Researcher: What is the target, and what site are we looking at?

Modeller: The target is an extracellular membrane protein from the fungus Metarhizium that contains a CFEM domain. The site combines short strands with loops and has a mix of charged, polar and nonpolar side chains. All structures and binding effects here are computed, not measured.

Researcher: The target sequence is: MASRCKNNEQWSTTPTDLAAMHASIVAIALALLKGTMAGYAEVCLNKDRGCIDYRVTKDCCAAVGGQQHFEERSHICISNDLCEGNGVNIGAMVNCCEARGAGSRELPYSGFCSATEVPPRC

The starting binder, a nanobody of 118 residues, is: EVQLVESGGGLVQPGGSLTLSCAASGSVDDIFIMAWYRQAPGKKRELVAGIFENGVSGYADSVKGRFTISRDNAKNSVYLQMNSLRAEDTAVYYCAVNLGVVRIEPHWGQGTLVTVSS

Predicted structure:
Amino acid sequence: MASRCKNNEQWSTTPTDLAAMHASIVAIALALLKGTMAGYAEVCLNKDRGCIDYRVTKDCCAAVGGQQHFEERSHICISNDLCEGNGVNIGAMVNCCEARGAGSRELPYSGFCSATEVPPRC
Amino acid sequence: EVQLVESGGGLVQPGGSLTLSCAASGSVDDIFIMAWYRQAPGKKRELVAGIFENGVSGYADSVKGRFTISRDNAKNSVYLQMNSLRAEDTAVYYCAVNLGVVRIEPHWGQGTLVTVSS
Repeated sequence: MASRCKNNEQWSTTPTDLAAMHASIVAIALALLKGTMAGYAEVCLNKDRGCIDYRVTKDCCAAVGGQQHFEERSHICISNDLCEGNGVNIGAMVNCCEARGAGSRELPYSGFCSATEVPPRC
Repeated sequence: EVQLVESGGGLVQPGGSLTLSCAASGSVDDIFIMAWYRQAPGKKRELVAGIFENGVSGYADSVKGRFTISRDNAKNSVYLQMNSLRAEDTAVYYCAVNLGVVRIEPHWGQGTLVTVSS
């Protein structure tokens, strides 16, 4: 129910009407800003195991669309720009992963058309 | 080990065309990405175009609409059709392949020179 601000009341040590919000609110705001940025690669994660959730990543990669595609070998949603790293809509992917009960992670561009810090597949 | 053989470089006039070819051989079970890079004198090596195993391709902004990358998976080969060539396209062109996504260093060819000059 969007009519309620009870999440704001849960952080009343950080009033809902003040910039002195909880650190978690600031972290959420920063994540949303980062999530609107174009990127190289994104995955949806199993929240318990921290591994790449194949179905959620694939479905979200397709549903978000644009200049990204799901790479079947690595289970990564990767930019169609290849080594340029600007095709993945990070914010839309984060939202899609979360709507399906998954975590998410942006994978750094390493150059040479590769990703770094890739989590294991589930 | 992987061996890359580039061909098709040469001297061409502005507005002209060339096709570069690169064949990969050796231990090439599955090539994930094949790409062309170039390095002009005094400049860093830059990505020109790349193509995924599934045929999705990408291009540097400077070559979009003029260059076309394609691959023949049966021959483990990648091609770069270069049209409407300009003096700024003069460079050594390198074929590169990645066998995987995760922290795999590319295998590089020795390069083929393209000179665009009137």

Numbering runs sequentially along each chain, not by an antibody scheme, and each trial is compared with the best design so far. If S57V is made in the binder, is the result stronger or weaker?

Modeller: Neither; predicted binding is comparable. The starting design has no reliable pose on the target, so its contacts cannot be assigned. The new Val57, in the binding loop CDR2, only grazes target Asn80, which probably buries little of it. The substitution is not kept.

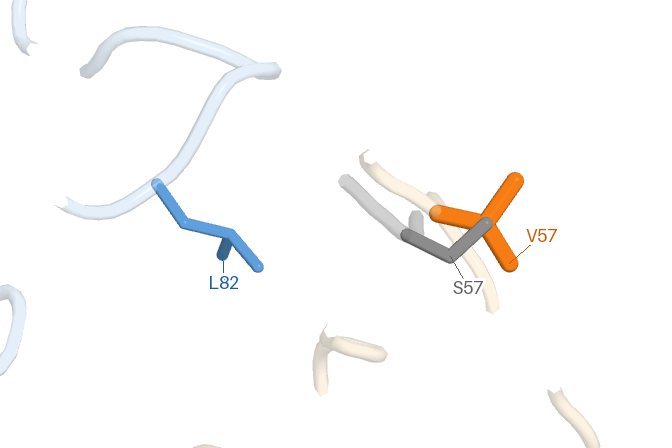
S57V is shown with target Leu82, with the old side chain gray, the new one orange and the target blue. In every panel, a dashed line is a polar contact in that particular model; some don't hold up in repeat predictions, and the text doesn't count them.

Researcher: How does binding shift, if at all, with V56Y and N98I?

Modeller: It is predicted to shift downward. An aromatic ring enters CDR2, and a polar amide in CDR3 becomes a hydrocarbon. The pose is uncertain before and after, so contacts cannot explain the decline. Both are dropped.

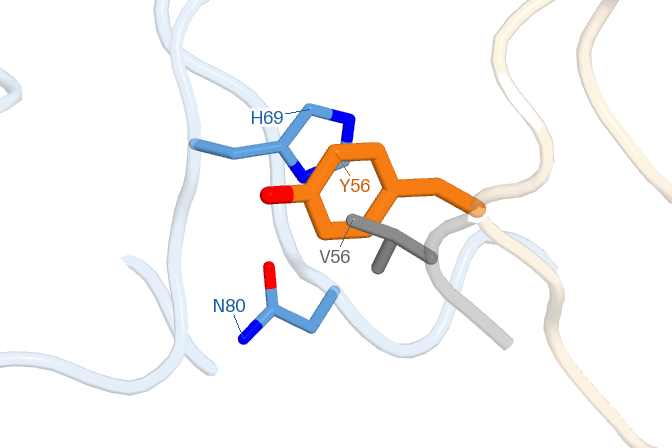
V56Y is shown with target His69 and Asn80.

Researcher: Is F52I with V102Y good or bad news for binding?

Modeller: Bad news, by prediction. CDR2 loses a ring at position 52, while CDR3 gains one at 102. There is still no dependable pose, and neither substitution can be blamed alone. The starting design stays.

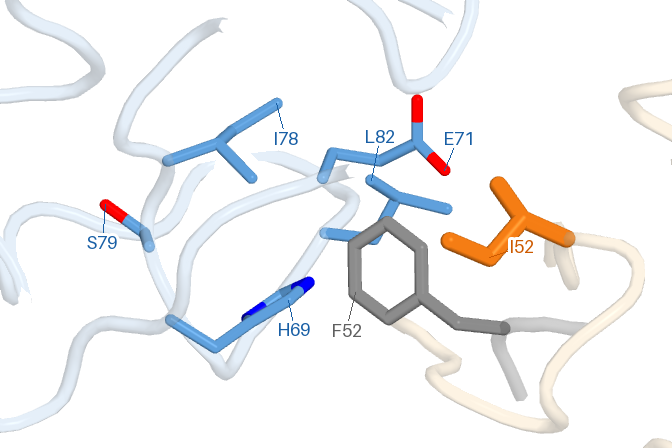
F52I is shown with target His69, Glu71, Ile78, Ser79 and Leu82.

Researcher: Evaluate the effect of D29S and S57A on affinity.

Modeller: There is no discernible effect on computed affinity. CDR1 loses a negative charge and CDR2 a hydroxyl, but neither Ser29 nor Ala57 touches the target consistently, which may be why so little changes. Neither is retained.

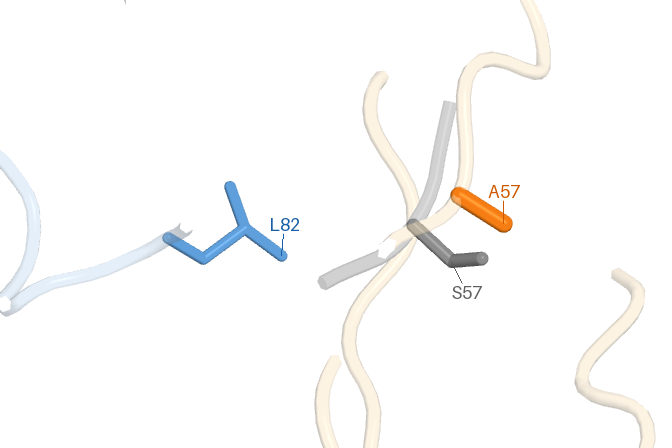
S57A is shown with target Leu82.

Researcher: Is V101Y likely to strengthen binding?

Modeller: No, it is predicted to be about neutral. The original valine in CDR3 cannot be placed reliably. Tyr101 rests against target Glu71 and Ser74, and its backbone hydrogen bonds to that of target Ala115. These plausible contacts bring no evident advantage, so valine stays.

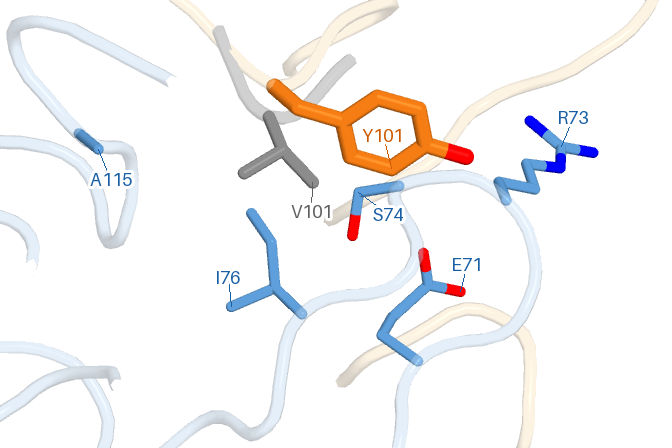
V101Y is shown with target Glu71, Arg73, Ser74, Ile76 and Ala115.

Researcher: Would you call the variant with I33V and V102L a stronger or weaker binder?

Modeller: Neither; modelled binding is much as before. One aliphatic side chain shrinks by a carbon in CDR1, and another grows by one in CDR3. The pose remains unresolved, and the pair is set aside.

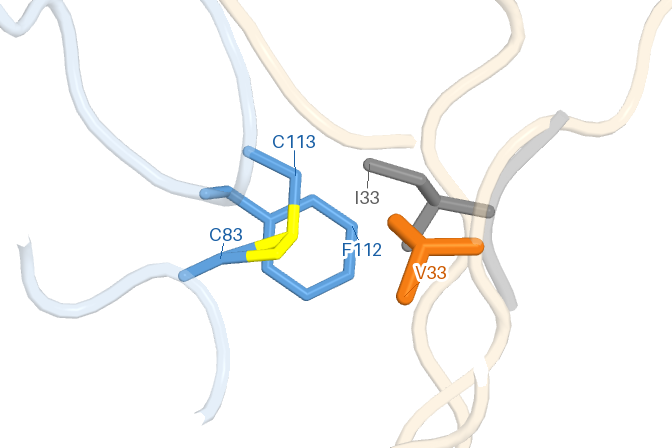
I33V is shown with target Cys83, Phe112 and Cys113.

Researcher: Which way, if any, does binding move with F52M and S57W?

Modeller: Downward, in the prediction. Within CDR2, a rigid ring becomes a flexible chain and a small serine becomes a bulky tryptophan. Neither version has a trustworthy pose to show why this hurts. The starting design remains the best design so far.

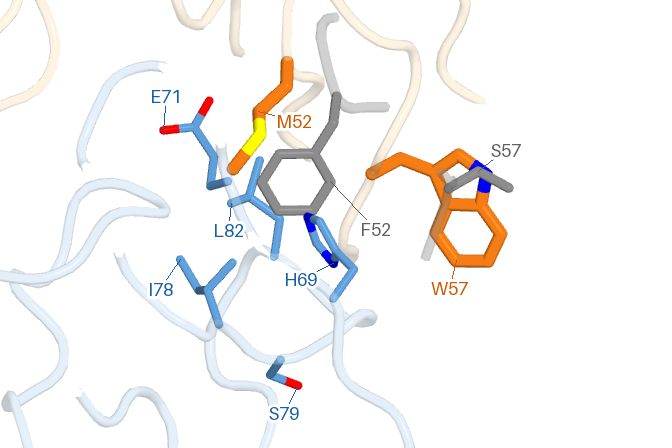
F52M and S57W are shown with target His69, Glu71, Ile78, Ser79 and Leu82.

Researcher: Are F52L and V56T good or bad news?

Modeller: Bad news for expected binding, so both CDR2 substitutions are discarded. Position 52 loses its ring and 56 gains a hydroxyl, again without a settled pose. All three variants lacking binder Phe52 fare worse, which suggests the ring is useful, although each carries a second substitution.

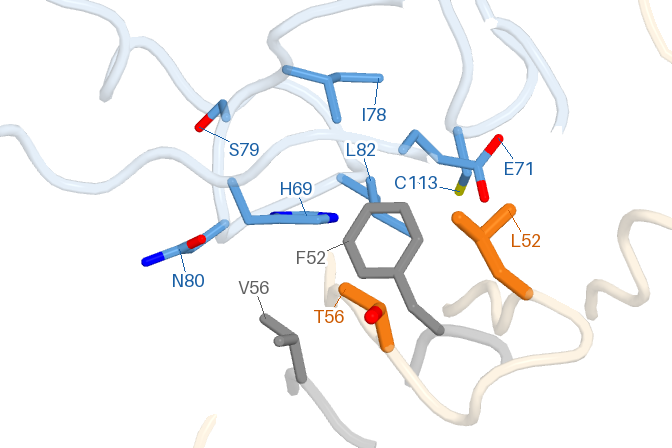
F52L and V56T are shown with target residues including His69, Ile78, Asn80 and Leu82.

Researcher: What is the effect of D30W on affinity?

Modeller: Predicted affinity increases greatly. With Asp30 the binder has no clear placement, whereas Trp30, in CDR1, lies against target Glu71 and Arg73. A broad indole ring can cover the hydrocarbon stems of charged side chains and interact favorably with arginine's positive group. Removing a negative charge near Glu71 may also help. The mechanism is an inference, but the gain belongs to this substitution alone, and it is carried forward.

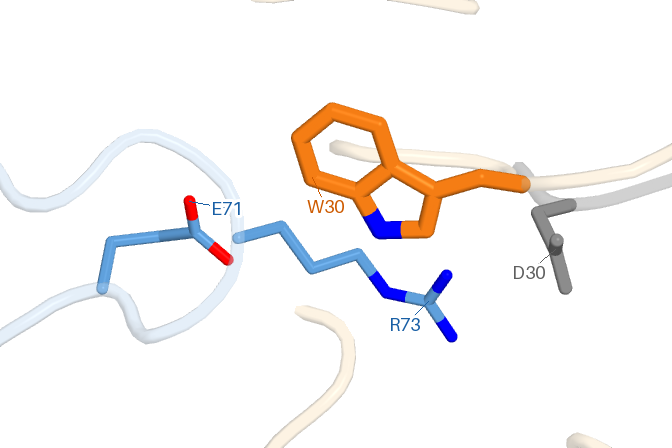
D30W is shown with target Glu71 and Arg73.

Researcher: Are G58S and I104P likely to strengthen binding?

Modeller: Yes, stronger binding is predicted. In CDR2, Gly58 only brushes target Asn80 and Leu82, while Ser58 sits against Asp81 and Leu82. In CDR3, position 104 skims target Phe112 and Ser114 as either isoleucine or proline. Serine may fill a small gap and proline may stiffen its loop, but their contributions cannot be separated. Both join Trp30 in the best design so far.

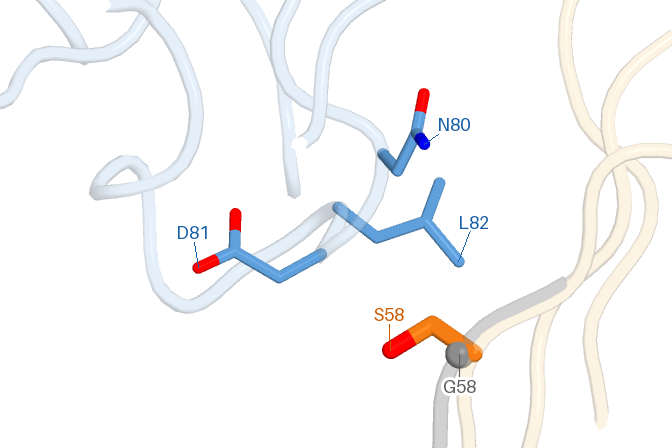
G58S is shown with target Asn80, Asp81 and Leu82.

Researcher: If N54Y and P106F are made, is the binder stronger or weaker?

Modeller: Far weaker, as modelled. Position 54 in CDR2 trades a glancing contact with target His69 for one with Arg73. Position 106 in CDR3 meets target Phe112 either way. Binder Ala35, Ala96 and Asn98 gain contact with Phe112 as binder Trp108 loses it. Meanwhile, binder Trp30 comes off target Glu71, and binder Val102 off target Glu117. Accommodating the larger side chains may disturb packing across the interface. Neither is kept.

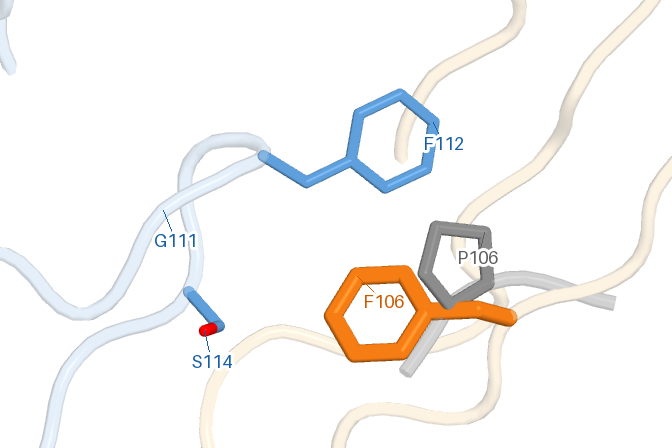
P106F is shown with target Gly111, Phe112 and Ser114.

Researcher: How does binding shift, if at all, with V102L alone?

Modeller: Computed binding shifts downward. Val102 in CDR3 contacts target Glu117 and Val118, but leucine keeps only Val118. Compact, beta-branched valine favors an extended backbone and may fit this stretch of target loop better than a longer side chain. Valine stays.

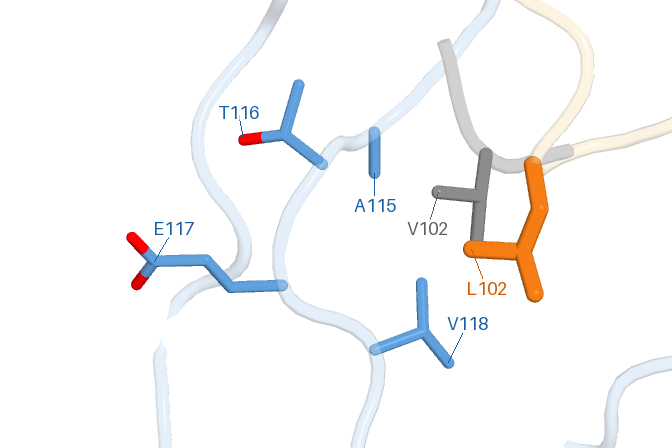
V102L is shown with target Ala115, Thr116, Glu117 and Val118.

Researcher: Is I33L with S57Y good or bad news?

Modeller: Bad news for predicted binding. Ile33 in CDR1 contacts target Leu82, and leucine reaches Cys113 as well. Tyr57, like the serine it replaces, hardly meets target Asn80. Elsewhere, binder Phe52 loses its packing against target Ile78, so a local gain may come at a neighbor's expense. The pair is dropped.

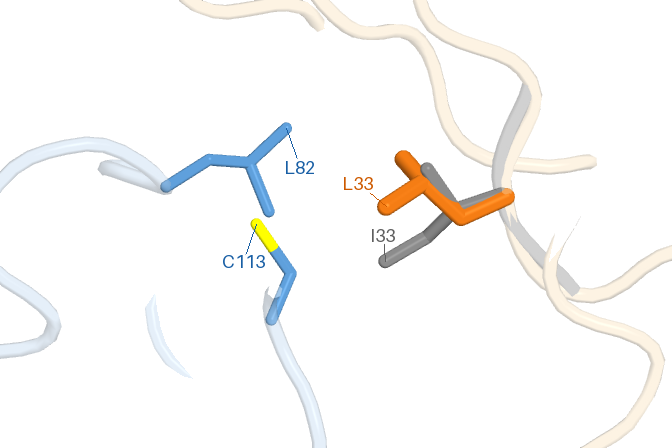
I33L is shown with target Leu82 and Cys113, with the old binder laid onto the new pose.

Researcher: Evaluate V56I together with V102L.

Modeller: Modelled affinity decreases. Ile56 in CDR2 lies against target His69 and Asn80 just as valine does, and Leu102 again keeps target Val118 but loses Glu117. Binder Asn98 gains contact with target Phe112, while binder Trp108 loses it. Since V102L is unfavorable alone, it could account for the decline. Neither is adopted.

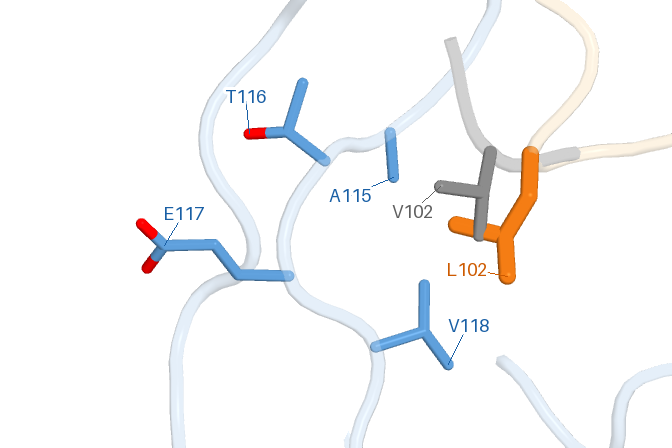
V102L is shown with target Ala115 through Val118.

Researcher: Is G50A with V102L likely to strengthen binding?

Modeller: No, it is expected to weaken it. In CDR2, alanine turns the faint contact of Gly50 with target Leu82 into packing, but binder Ser58 loses that same partner. Leu102 retains both target Glu117 and Val118 here, so losing Glu117 cannot explain every decline involving this leucine. The best design so far is unchanged.

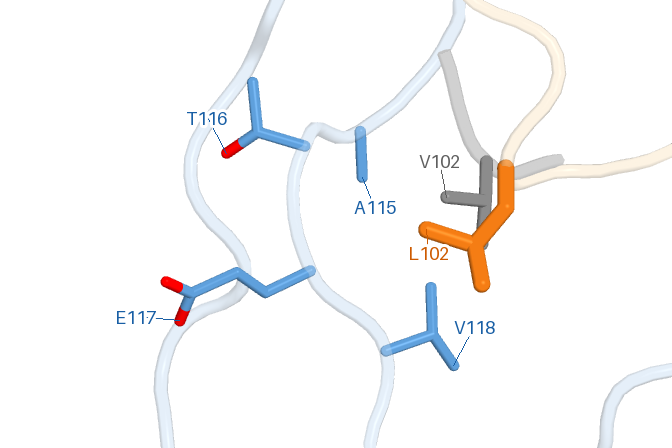
V102L is shown alongside target Ala115, Thr116, Glu117 and Val118.

Researcher: Would I33Y and R103I give a stronger or weaker binder?

Modeller: Stronger, by prediction, and both are kept. Tyr33 preserves isoleucine's contact with target Leu82. In CDR3, Arg103 touches target Thr116 and shares a backbone hydrogen bond with Ala115, whereas Ile103 bonds through its backbone to target Ser114. The backbone of binder Val101 also gains a bond to Ser114, and binder Val102 now meets target Ala115. Binder Phe32 switches from target Ile78 to Leu82.

There are losses too: binder Ser58 leaves Leu82, and binder Asn98 loses its hydrogen bond to the backbone of target Phe112. CDR3 may be better seated overall, but neither substitution can take sole credit.

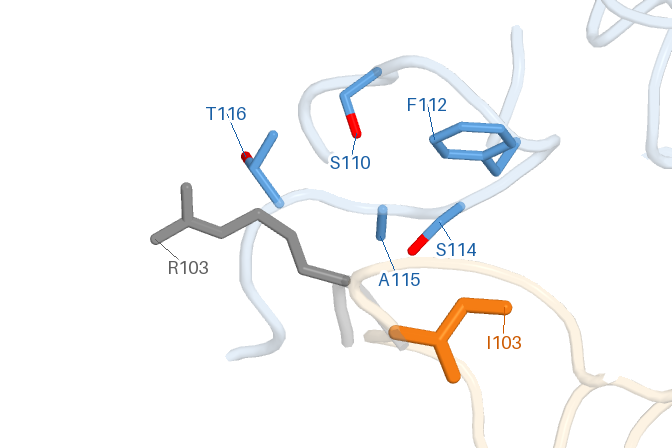
R103I is shown with target Ser110, Phe112, Ser114, Ala115 and Thr116.

Researcher: How does binding respond to W30S and V56I?

Modeller: Predicted binding falls sharply. Ser30 hydrogen bonds to target Arg73 but lacks tryptophan's packing against Glu71 and Arg73. Ile56 keeps valine's partners, target His69 and Asn80. Binder Asn98 regains its bond to the backbone of target Phe112, while binder Val101 loses its bond to target Ser114 and binder Glu105 comes off Phe112. Given the effect of D30W, losing the indole is the likeliest cause, though it is not isolated here. Both are rejected.

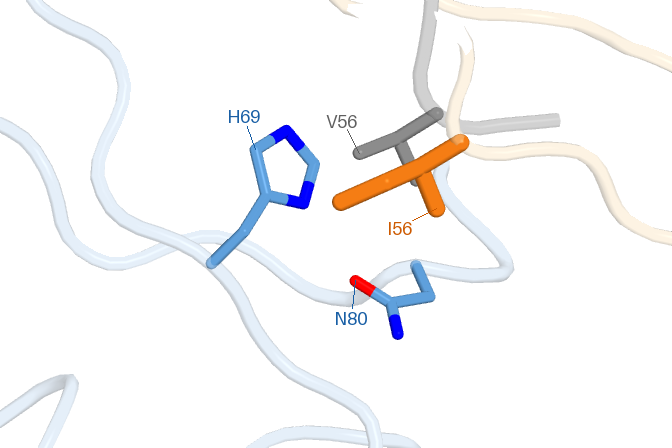
V56I is shown with target His69 and Asn80.

Researcher: Which design is best overall?

Modeller: The one carrying D30W, I33Y, G58S, R103I and I104P. It has a confidently modelled interface and is predicted to bind far better than the start.

Its sequence is: EVQLVESGGGLVQPGGSLTLSCAASGSVDWIFYMAWYRQAPGKKRELVAGIFENGVSSYADSVKGRFTISRDNAKNSVYLQMNSLRAEDTAVYYCAVNLGVVIPEPHWGQGTLVTVSS

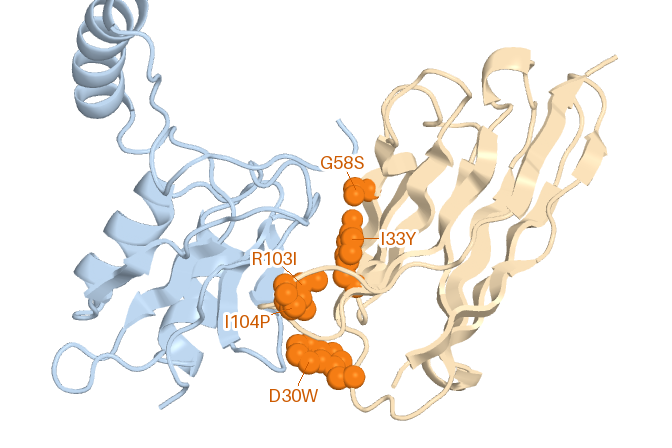
The final complex is shown with the target pale blue, the binder pale orange and the side chains that differ from the start as orange spheres.

Researcher: What does this target want from a binder?

Modeller: Most clearly, the predictions favor a large aromatic side chain at binder position 30, with tryptophan covering target Glu71 and Arg73. Binder Glu53 adds a salt bridge to Arg73, though it also sits near the like charge of Glu71.

They also favor aromatic rings around target Leu82, supplied by binder Phe32, Tyr33 and Phe52. Binder Phe52 and Val56 cover target His69 and Asn80, the binder's small, polar Ser58 meets target Asp81, and framework Leu47 rests on target Cys83.

In CDR3, the favored design places beta-branched Val101, Val102 and Ile103 along target Ser114 to Val118, with backbone hydrogen bonds from 101 and 103. Pro104 may steady this loop, while binder Glu105 and Pro106 lie against target Phe112. Support for Tyr33, Ser58, Ile103 and Pro104 comes only from paired substitutions.

The predictions argue against a small polar or acidic residue at binder position 30 and against leucine at 102. Less certainly, they disfavor replacing Phe52, and they strongly disfavor adding rings at 54 and 106 together. Extra bulk is worth adding only where the interface as a whole is predicted to benefit.